The target is menaquinone-dependent protoporphyrinogen oxidase from Bacillota.

Target sequence: MKTLIAYTTKYGSTEKCAKALSGKLKGKVDVYNLKTEKNIDMTQYDKVIIGGSIYMGRIQKEATKFCSENLDVLQDKKVGLFICGMQTGQQLETQLNSVFPQELLSKSIATEAFGGEFIFKKMNTIDRFISKKISKQTEDVSAILEENITKLAMAMNDL

Starting minibinder: MSALEKLREMFGTGERVEINSEELKDYEVTVRAIADEGKQELIIRMTHQGRTFEVIFEEKELEELYRLVQQDAELFLERLVFLTFQLN

Computed backbone of the complex, before any changes:
């Protein structure tokens, strides 16, 4: 039994979450960044987990492309889905129900939000200025939802 | 000219900002400058799919704001919109 985690990220927190998820899954796990990995051999995987960060209300286009190009093959796989971002409440519910193709959402074993983080030391000058203004704090913010990573892993492991 | 006046001139007369950014095409961004009762503020209002947020830049922040906007106003607004909607 082999699992693919296919993810995309804008700022790196999704990579951290994908690696944490990998450590909680049973069996062999390949973790692929869709921005750098091309031509993934889908036939070797029984389980596929697809995730991405939200940018401007949309998941990264590499994740959307991956879903559309592999939609037929994914029908024969056990599918899990995740997003990374700082939204909560109704905005988060909307994103969970809309950023992936409905065909995948309806068949997914679980769809979870992993939260995210802002690391001010790694931000460029523009992002740092803005983040300090709107978060009203000057320290790193971590809102990674470890329990949701575990929840998705448990759901995928129980297959 | 004050930083506020420079920012007002860069964004226009306080009406909707015309931005040719593909990332911002779905967002409505407006800028207002306030110089009343001894307070100088720049307010950037962002609306997308029925959600509206305002970010208020106070006088002490205006020089740095101008410096960053002057470098690349479209990039600055893109990052402001992204981070505002991500953190709220």
């Amino acid at each position: 039994m082999k699992t693919l985690i296919a993810y995309t990220t804008k700022y790196g927190s999704t990579e951290k979450c994908a690696k944490a998820l990998s450590g909680k899954l049973k069996g062999k796990v390949d973790v692929y960044n869709l921005k750098t990995e091309k031509n993934i051999d889908m036939t070797q995987y029984d389980k596929v987990i697809i995730g991405g960060s939200i940018y401007m209300g949309r998941i990264q286009k590499e994740a959307t492309k991956f879903c559309s190009e592999n939609l037929d093959v994914l029908q024969d796989k056990k599918v899990g889905l995740f997003i990374c971002g700082m939204q909560t409440g109704q905005q988060l519910e909307t994103q969970l129900n809309s950023v992936f193709p409905q065909e995948l959402l309806s068949k997914s074993i679980a769809t979870e939000a992993f939260g995210g983080e802002f690391i001010f030391k790694k931000m460029n000058t523009i992002d740092r200025f803005i983040s300090k203004k709107i978060s009203k704090q000057t320290e790193d913010v971590s809102a990674i939802l470890e329990e949701n990573i575990t929840k998705l892993a448990m759901a995928m492991n129980d297959l | 000219m004050s930083a506020l006046e420079k920012l007002r001139e860069m964004f226009g007369t306080g009406e909707r900002v015309e931005i040719n950014s593909e990332e911002l095409k779905d967002y409505e961004v407006t800028v207002r400058a306030i110089a009343d009762e001894g307070k100088q503020e720049l307010i950037i209002r962002m609306t997308h799919q029925g959600r509206t947020f305002e970010v208020i830049f106070e006088e002490k922040e205006l020089e740095e704001l101008y410096r960053l906007v002057q470098q690349d106003a479209e990039l600055f607004l893109e990052r402001l919109v992204f981070l505002t909607f991500q953190l709220n």

Every structure and effect described here comes from computational prediction, not from measurement.

## Variant 1

The binder gets E to K at position 23, F to W at 57, L to P at 65 and L to R at 83. On the target, E23 touches M56, F57 meets F129 and K133, L65 meets F129, and L83 lies against F118, D127 and I130.

The thing to know about this set is that it greatly weakens the predicted interaction, so the starting design remains the template, meaning the best so far. No reliable complex emerges. Proline inside a helix and a charge against hydrophobic residues are both plausible causes.

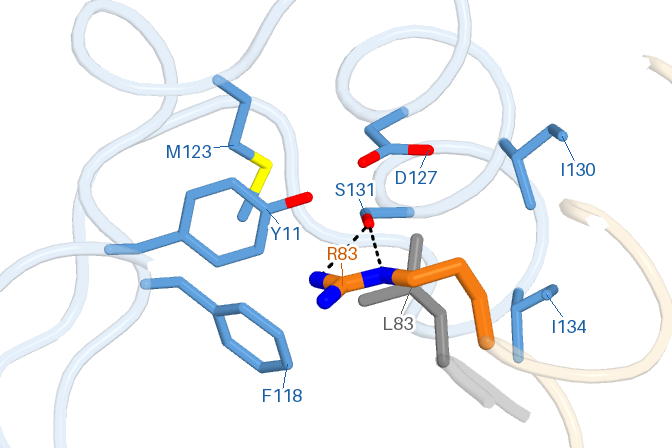
L to R at position 83 near target F118, D127 and I130, with the old side chain gray, the new one orange and target residues blue. Only one of the repeated predictions is pictured each time, with dashes for its possible hydrogen bonds; the text counts only contacts that most of the models share.

## Variant 2

Next come F to L at position 76 and L to F at 80. Both original residues touch the target's I130, and F76 also reaches its F129.

Think of this swap as a predicted downgrade. The binder's placement becomes uncertain. The pair keeps its overall composition, so it probably matters where the ring sits.

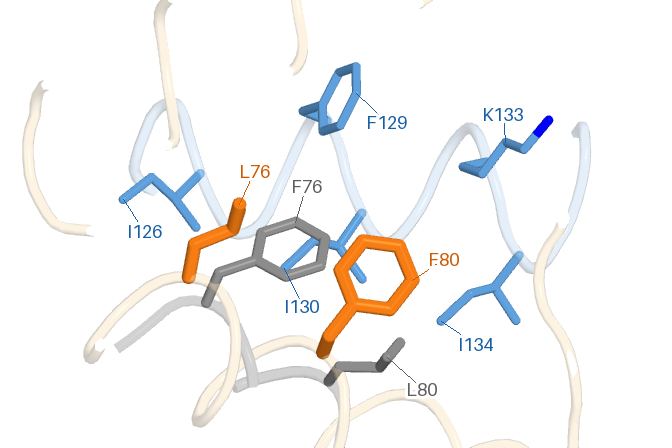
F to L at position 76 and L to F at 80, near target F129, I130 and I134.

## Variant 3

This combines E to V at position 64, L to A at 68, E to H at 78 and L to E at 87. On the target, E64 touches F129, L68 covers I126 and F129, E78 hydrogen-bonds to Y55 and touches M56, and L87 meets F118 and I134.

Computationally, this binder compares unfavorably with the template. There is no trustworthy pose to inspect, but shrinking one leucine and replacing another with a charge could both cost hydrophobic contact.

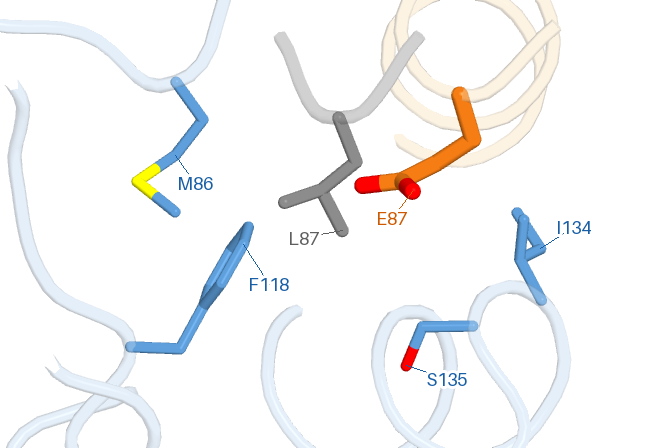
L to E at position 87, near target M86, F118 and I134.

## Variant 4

The only mutation is R to N at position 51, where the arginine hydrogen-bonds to the target's Q91.

The thing to know here is that predicted binding hardly changes, and the template stays. The shorter asparagine has no lasting contact, and the binder's E78 and R79 lose hydrogen bonds to target Y55 and Y11. These bonds appear dispensable in this design.

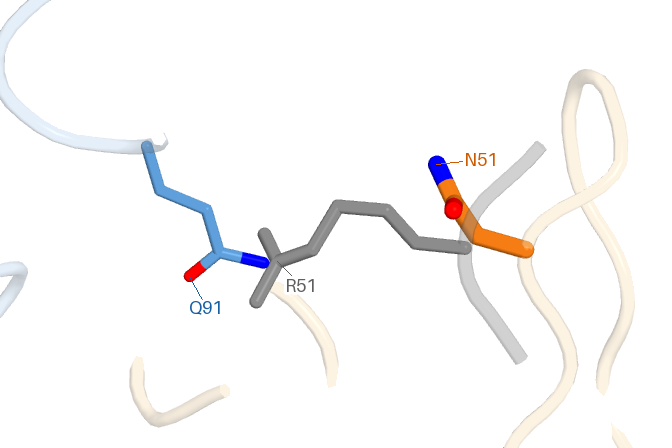
R to N at position 51, with target Q91.

## Variant 5

Here we have K to E at position 39 and L to F at 83. K39 has no regular target partner, while L83 touches the target's F118, D127 and I130.

Think of this pair as an upgrade to predicted binding, and as the new template. F83 keeps the leucine's partners and adds target M123 and S131, while E39 stays off the interface. The ring filling more space is the likelier explanation, although neither mutation is tested alone.

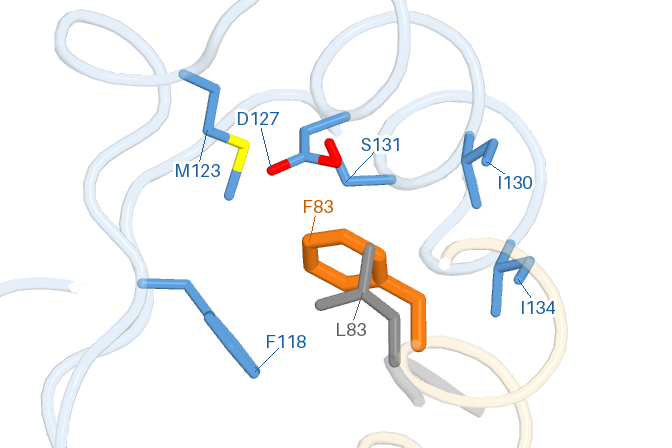
L to F at position 83, among target F118, M123, D127, I130 and S131.

## Variant 6

The mutations are E to F at position 23, D to E at 26, I to T at 56 and N to Q at 88. On the target, E23 touches Y55 and M56, D26 forms a salt bridge with R58, I56 makes a backbone hydrogen bond to K133, and N88 grazes I134.

Computationally, the variant binds less well than the template. F23, T56 and Q88 keep the old contacts, but E26 loses the salt bridge and the binder's L24 leaves target M56. Disturbing that edge of the interface may account for the drop.

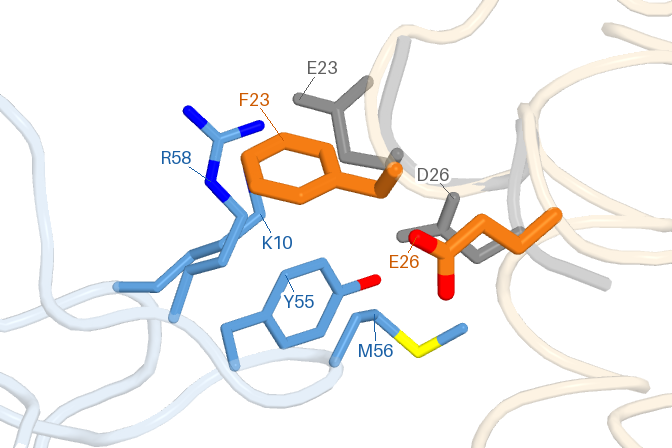
E to F at position 23 and D to E at 26, near target Y55, M56 and R58.

## Variant 7

This one has R to S at position 51, L to I at 65, L to F at 80 and F to W at 82. On the target, R51 brushes Q91, L65 touches F129, L80 touches I130, and F82 meets Y55, M56 and F118.

The thing to know about these mutations is that they weaken the modelled interaction. S51 loses touch, I65 and W82 keep their partners, and F80 adds target I134. The bigger rings may shift the fit, since the binder's D26 loses its salt bridge and its Q86 leaves target F118.

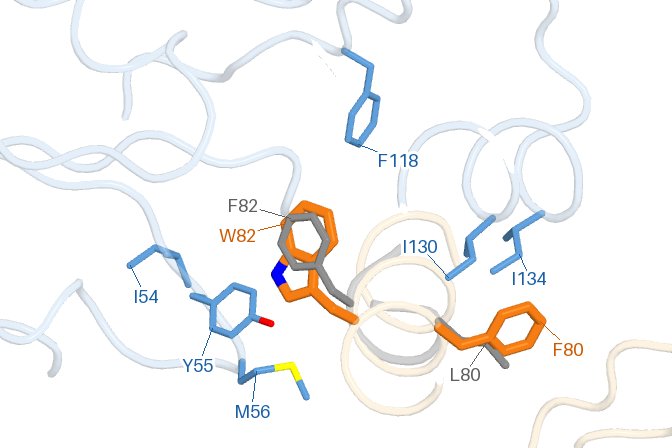
F to W at position 82 and L to F at 80, near target Y55, M56, F118 and I130.

## Variant 8

Now take K to D at position 25, V to W at 55, L to W at 68 and Q to I at 86. K25 has no consistent partner. On the target, V55 touches K133 and I134, L68 spans T125, I126 and F129, and Q86 meets M86 and F118.

Think of this as a major predicted downgrade. The binder has no dependable placement. Tryptophans may simply be too big for spaces that valine and leucine already fill.

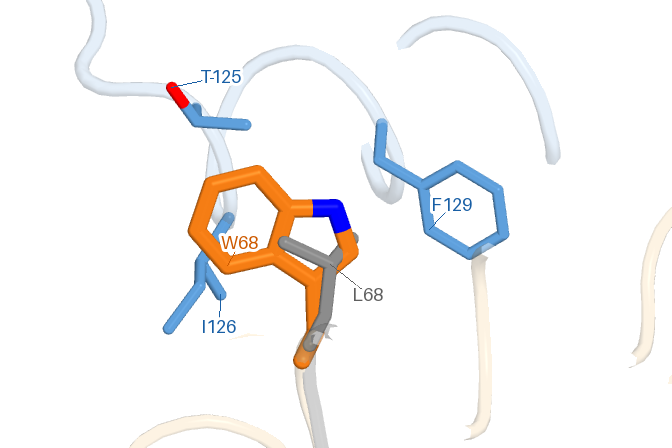
L to W at position 68 near target T125, I126 and F129, with the variant overlaid on the template's pose.

## Variant 9

The single mutation is F to D at position 82. The phenylalanine rests against the target's Y55, M56 and F118.

Computationally, this binder compares favorably with the template and replaces it. D82 still touches target Y55 and now hydrogen-bonds to the backbone of target M56, while the binder's L80 gains target I134. A short carboxylate is well suited to accepting a bond from a loop's backbone NH, which probably outweighs the lost aromatic contact.

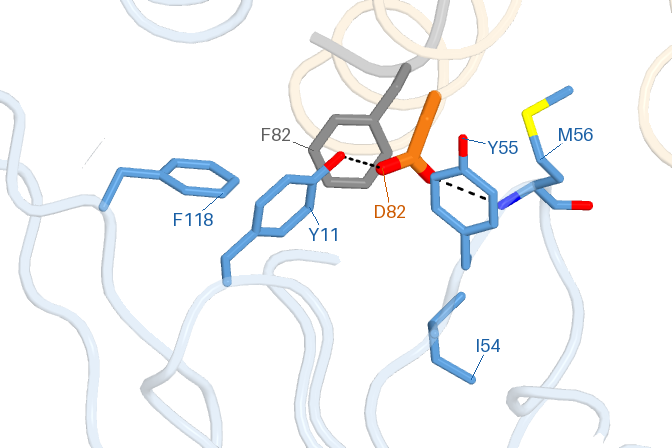
F to D at position 82, near target Y55, M56 and F118.

## Variant 10

This pairs E to L at position 61 with F to H at 85. E61 lies along the target's K133 and forms a salt bridge with it, and F85 makes a backbone hydrogen bond to the target's Q87.

The thing to know about this pair is that it sharply weakens predicted binding. The complex can no longer be modelled convincingly. Leucine cannot form the salt bridge, making it a reasonable suspect, but the histidine may contribute too.

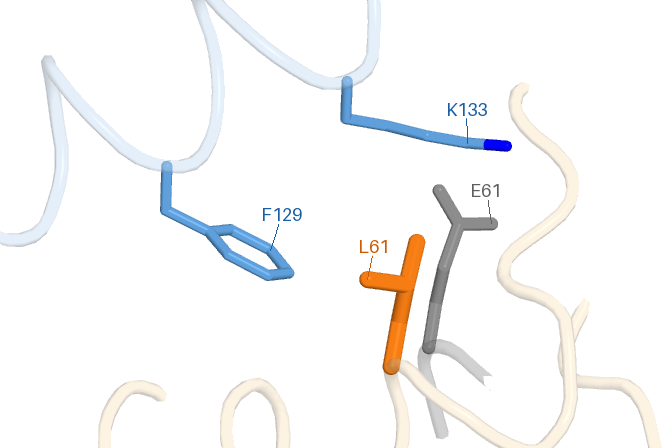
E to L at position 61, with target F129 and K133.

## Variant 11

These mutations are E to A at position 23, F to L at 76, L to V at 80 and F to V at 83. On the target, E23 touches M56, F76 meets F129 and I130, L80 meets I130 and I134, and F83 reaches Y11, F118, M123, D127, I130 and S131.

Think of the set as a step down in predicted binding. A23 keeps its contact, but L76 falls out of reach and V80 retains only target I130. V83 gains target I134 while holding on to just I130 and S131. The smaller side chains probably leave the hydrophobic center underfilled.

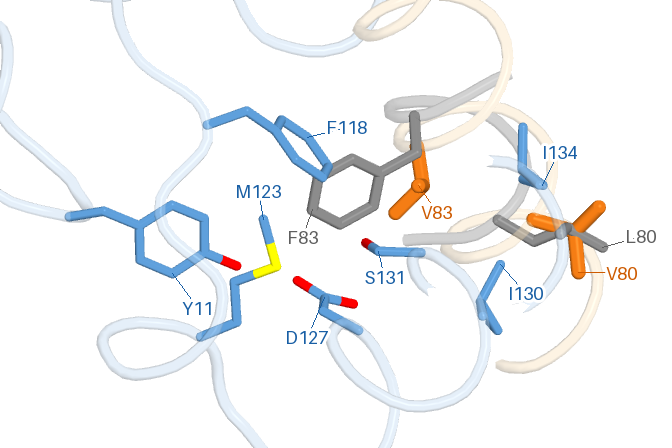
F to V at position 83 and L to V at 80, near target F118, M123, I130 and I134.

## Variant 12

Here it is Y to W at position 27 and L to M at 68. Y27 touches the target's M56 and hydrogen-bonds to its backbone, while L68 spans target T125, I126 and F129.

Computationally, this binder falls short of the template. M68 keeps the same partners, but W27 only skims target M56 and loses the bond. Tryptophan lacks tyrosine's hydroxyl, so position 27 is the likelier cause.

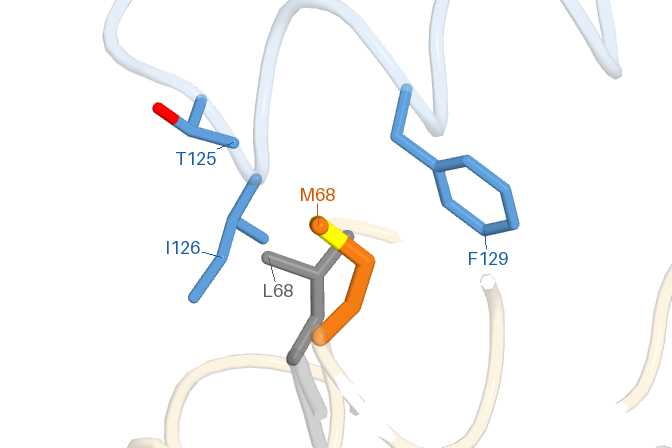
L to M at position 68, with target T125, I126 and F129.

## Variant 13

This combines E to I at position 39, E to D at 61, V to T at 81 and D to F at 82. E39 is off the interface. On the target, E61 pairs with K133, V81 touches M56, and D82 touches Y55 and bonds to the M56 backbone.

The thing to know here is that the predicted interaction weakens. I39 stays away, D61 keeps the salt bridge and T81 keeps its contact. F82 regains target F118, but the binder's bonds from positions 27 and 82 to the M56 backbone disappear. Since this reverses variant 9, losing the aspartate probably explains at least part of the result.

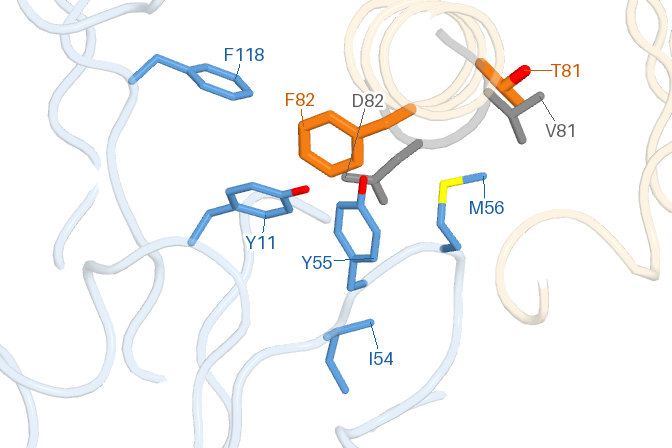
D to F at position 82 and V to T at 81, near target Y55, M56 and F118.

## Variant 14

Next are E to P at position 23, L to E at 24, D to E at 82 and F to M at 85. On the target, E23 and L24 touch M56, D82 touches Y55 and bonds to the M56 backbone, and F85 makes its backbone bond to Q87.

Think of this as a large downgrade to modelled binding. P23 and E24 disengage, E82 touches target Y55 and M56 without the hydrogen bond, and M85 only grazes target Q87. The binder's Y27 also loses its bond. Much of the grip around M56 is gone, perhaps because proline distorts the helix and glutamate is too long at 82.

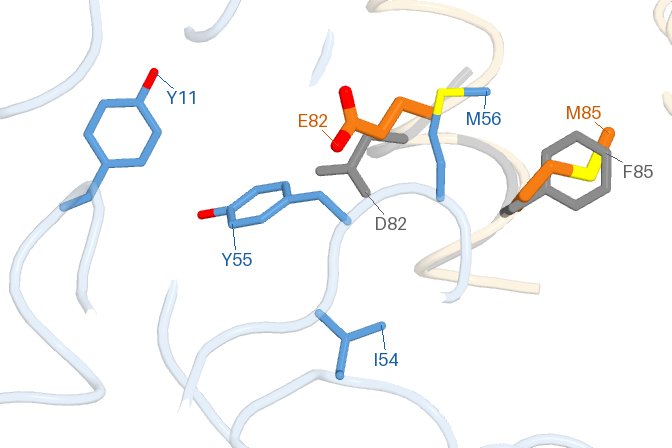
D to E at position 82 and F to M at 85, with target Y11, I54, Y55 and M56.

## Variant 15

The lone mutation is L to Y at position 65, which sits against the target's F129.

Computationally, the variant binds comparably to the template, which stays in place. Y65 touches the same F129. There seems to be room for a ring here, but no reward for it.

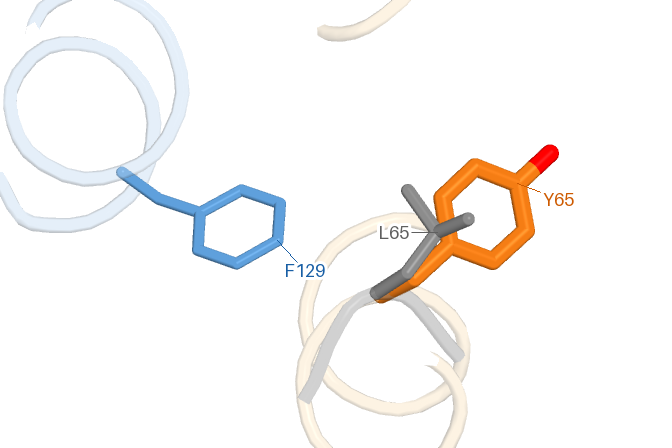
L to Y at position 65, with target F129.

## Variant 16

This tests I to T at position 56 alone. I56 hydrogen-bonds through its backbone to the target's K133.

The thing to know about this mutation is that it leaves predicted binding essentially alone, so the template is unchanged. T56 keeps the bond, likely because it uses main-chain atoms and both residues suit a strand.

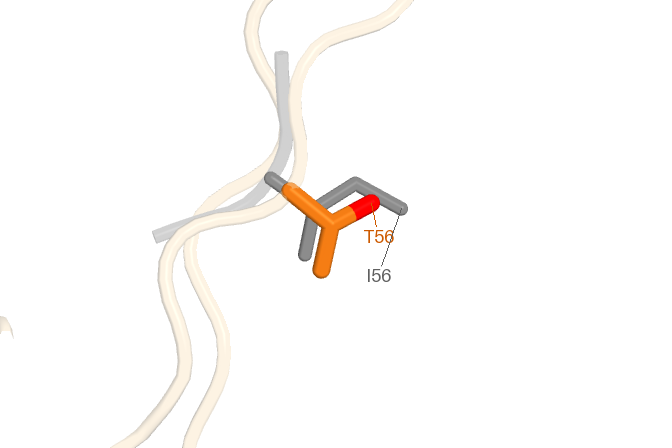
I to T at position 56, with no target residue close enough to draw.

## Variant 17

The mutations are M to R at position 10, I to A at 19, I to T at 56 and E to D at 61. M10 and I19 have no persistent target contacts. I56 makes its backbone bond to the target's K133, and E61 lies against that lysine in a salt bridge.

Think of this set as a predicted upgrade, and it becomes the template. R10 and A19 stay off the interface, T56 keeps its bond, and D61 holds the salt bridge while now touching target F129. The shorter acid may fit more snugly. However, D61 also appears in the unfavorable variant 13, and T56 alone is neutral, so the contacts don't establish where the gain comes from.

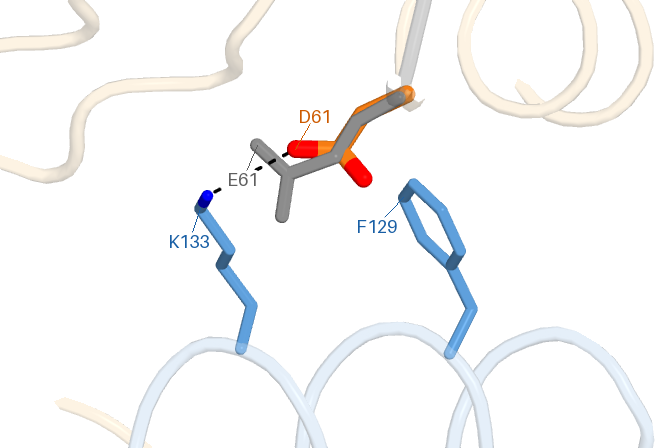
E to D at position 61, with target F129 and K133.

## Variant 18

The mutation here is L to R at position 65, where leucine touches the target's F129.

Computationally, this binder compares unfavorably with the template. R65 still reaches F129, but the binder's E64 loses that contact and its L75 leaves target I126. Given that tyrosine is tolerated, charge is a more likely problem than size.

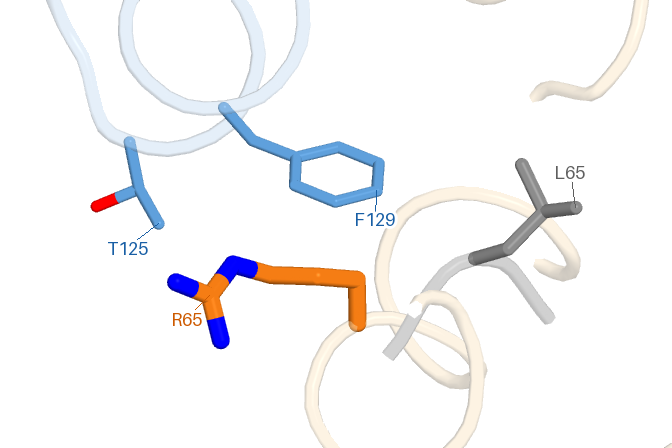
L to R at position 65 near target T125 and F129, with the template overlaid on the new pose.

## What the predictions favor

The best design overall is variant 17, predicted to bind far better than the start and with a confidently modelled interface. It carries forward the mutations from variants 5 and 9.

Final sequence: MSALEKLRERFGTGERVEANSEELKDYEVTVRAIADEGEQELIIRMTHQGRTFEVTFEEKDLEELYRLVQQDAELFLERLVDFTFQLN

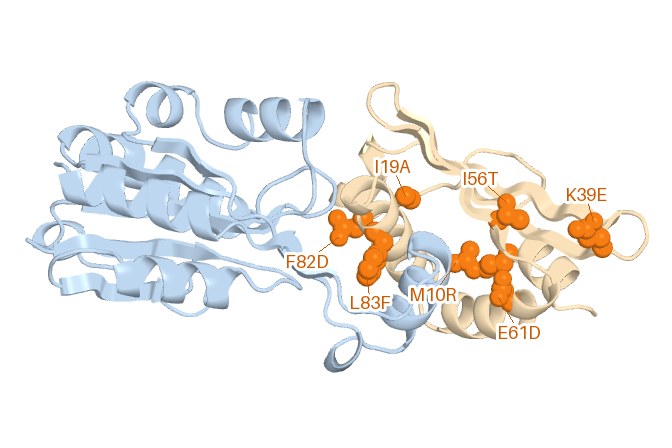
The final complex, with the target pale blue, the binder pale orange and side chains that differ from the start as orange spheres.

The predictions favor well-fitted hydrophobic side chains against the target's F118 and the helix carrying I126, F129 and I130. On the binder, that means phenylalanine at 57, 76 and 83 and leucine at 68, 80 and 87, with leucine or tyrosine at 65. Most of these preferences are inferred from combined mutations.

At the target's Y55 and M56 loop, they favor nonpolar contact from the binder's L24 and V81, plus hydrogen bonds to the target backbone from Y27 and D82. Aspartate at 82 is the one improvement isolated by a single mutation. An acid at binder position 61 suits target K133, while positions 51 and 56 tolerate the small polar replacements tested alone.

The things to avoid, by these predictions, are arginine at 65 and probably other new charges against the hydrophobic surface, proline in the interface helices, smaller side chains in the center, and tryptophan where the fit is already close.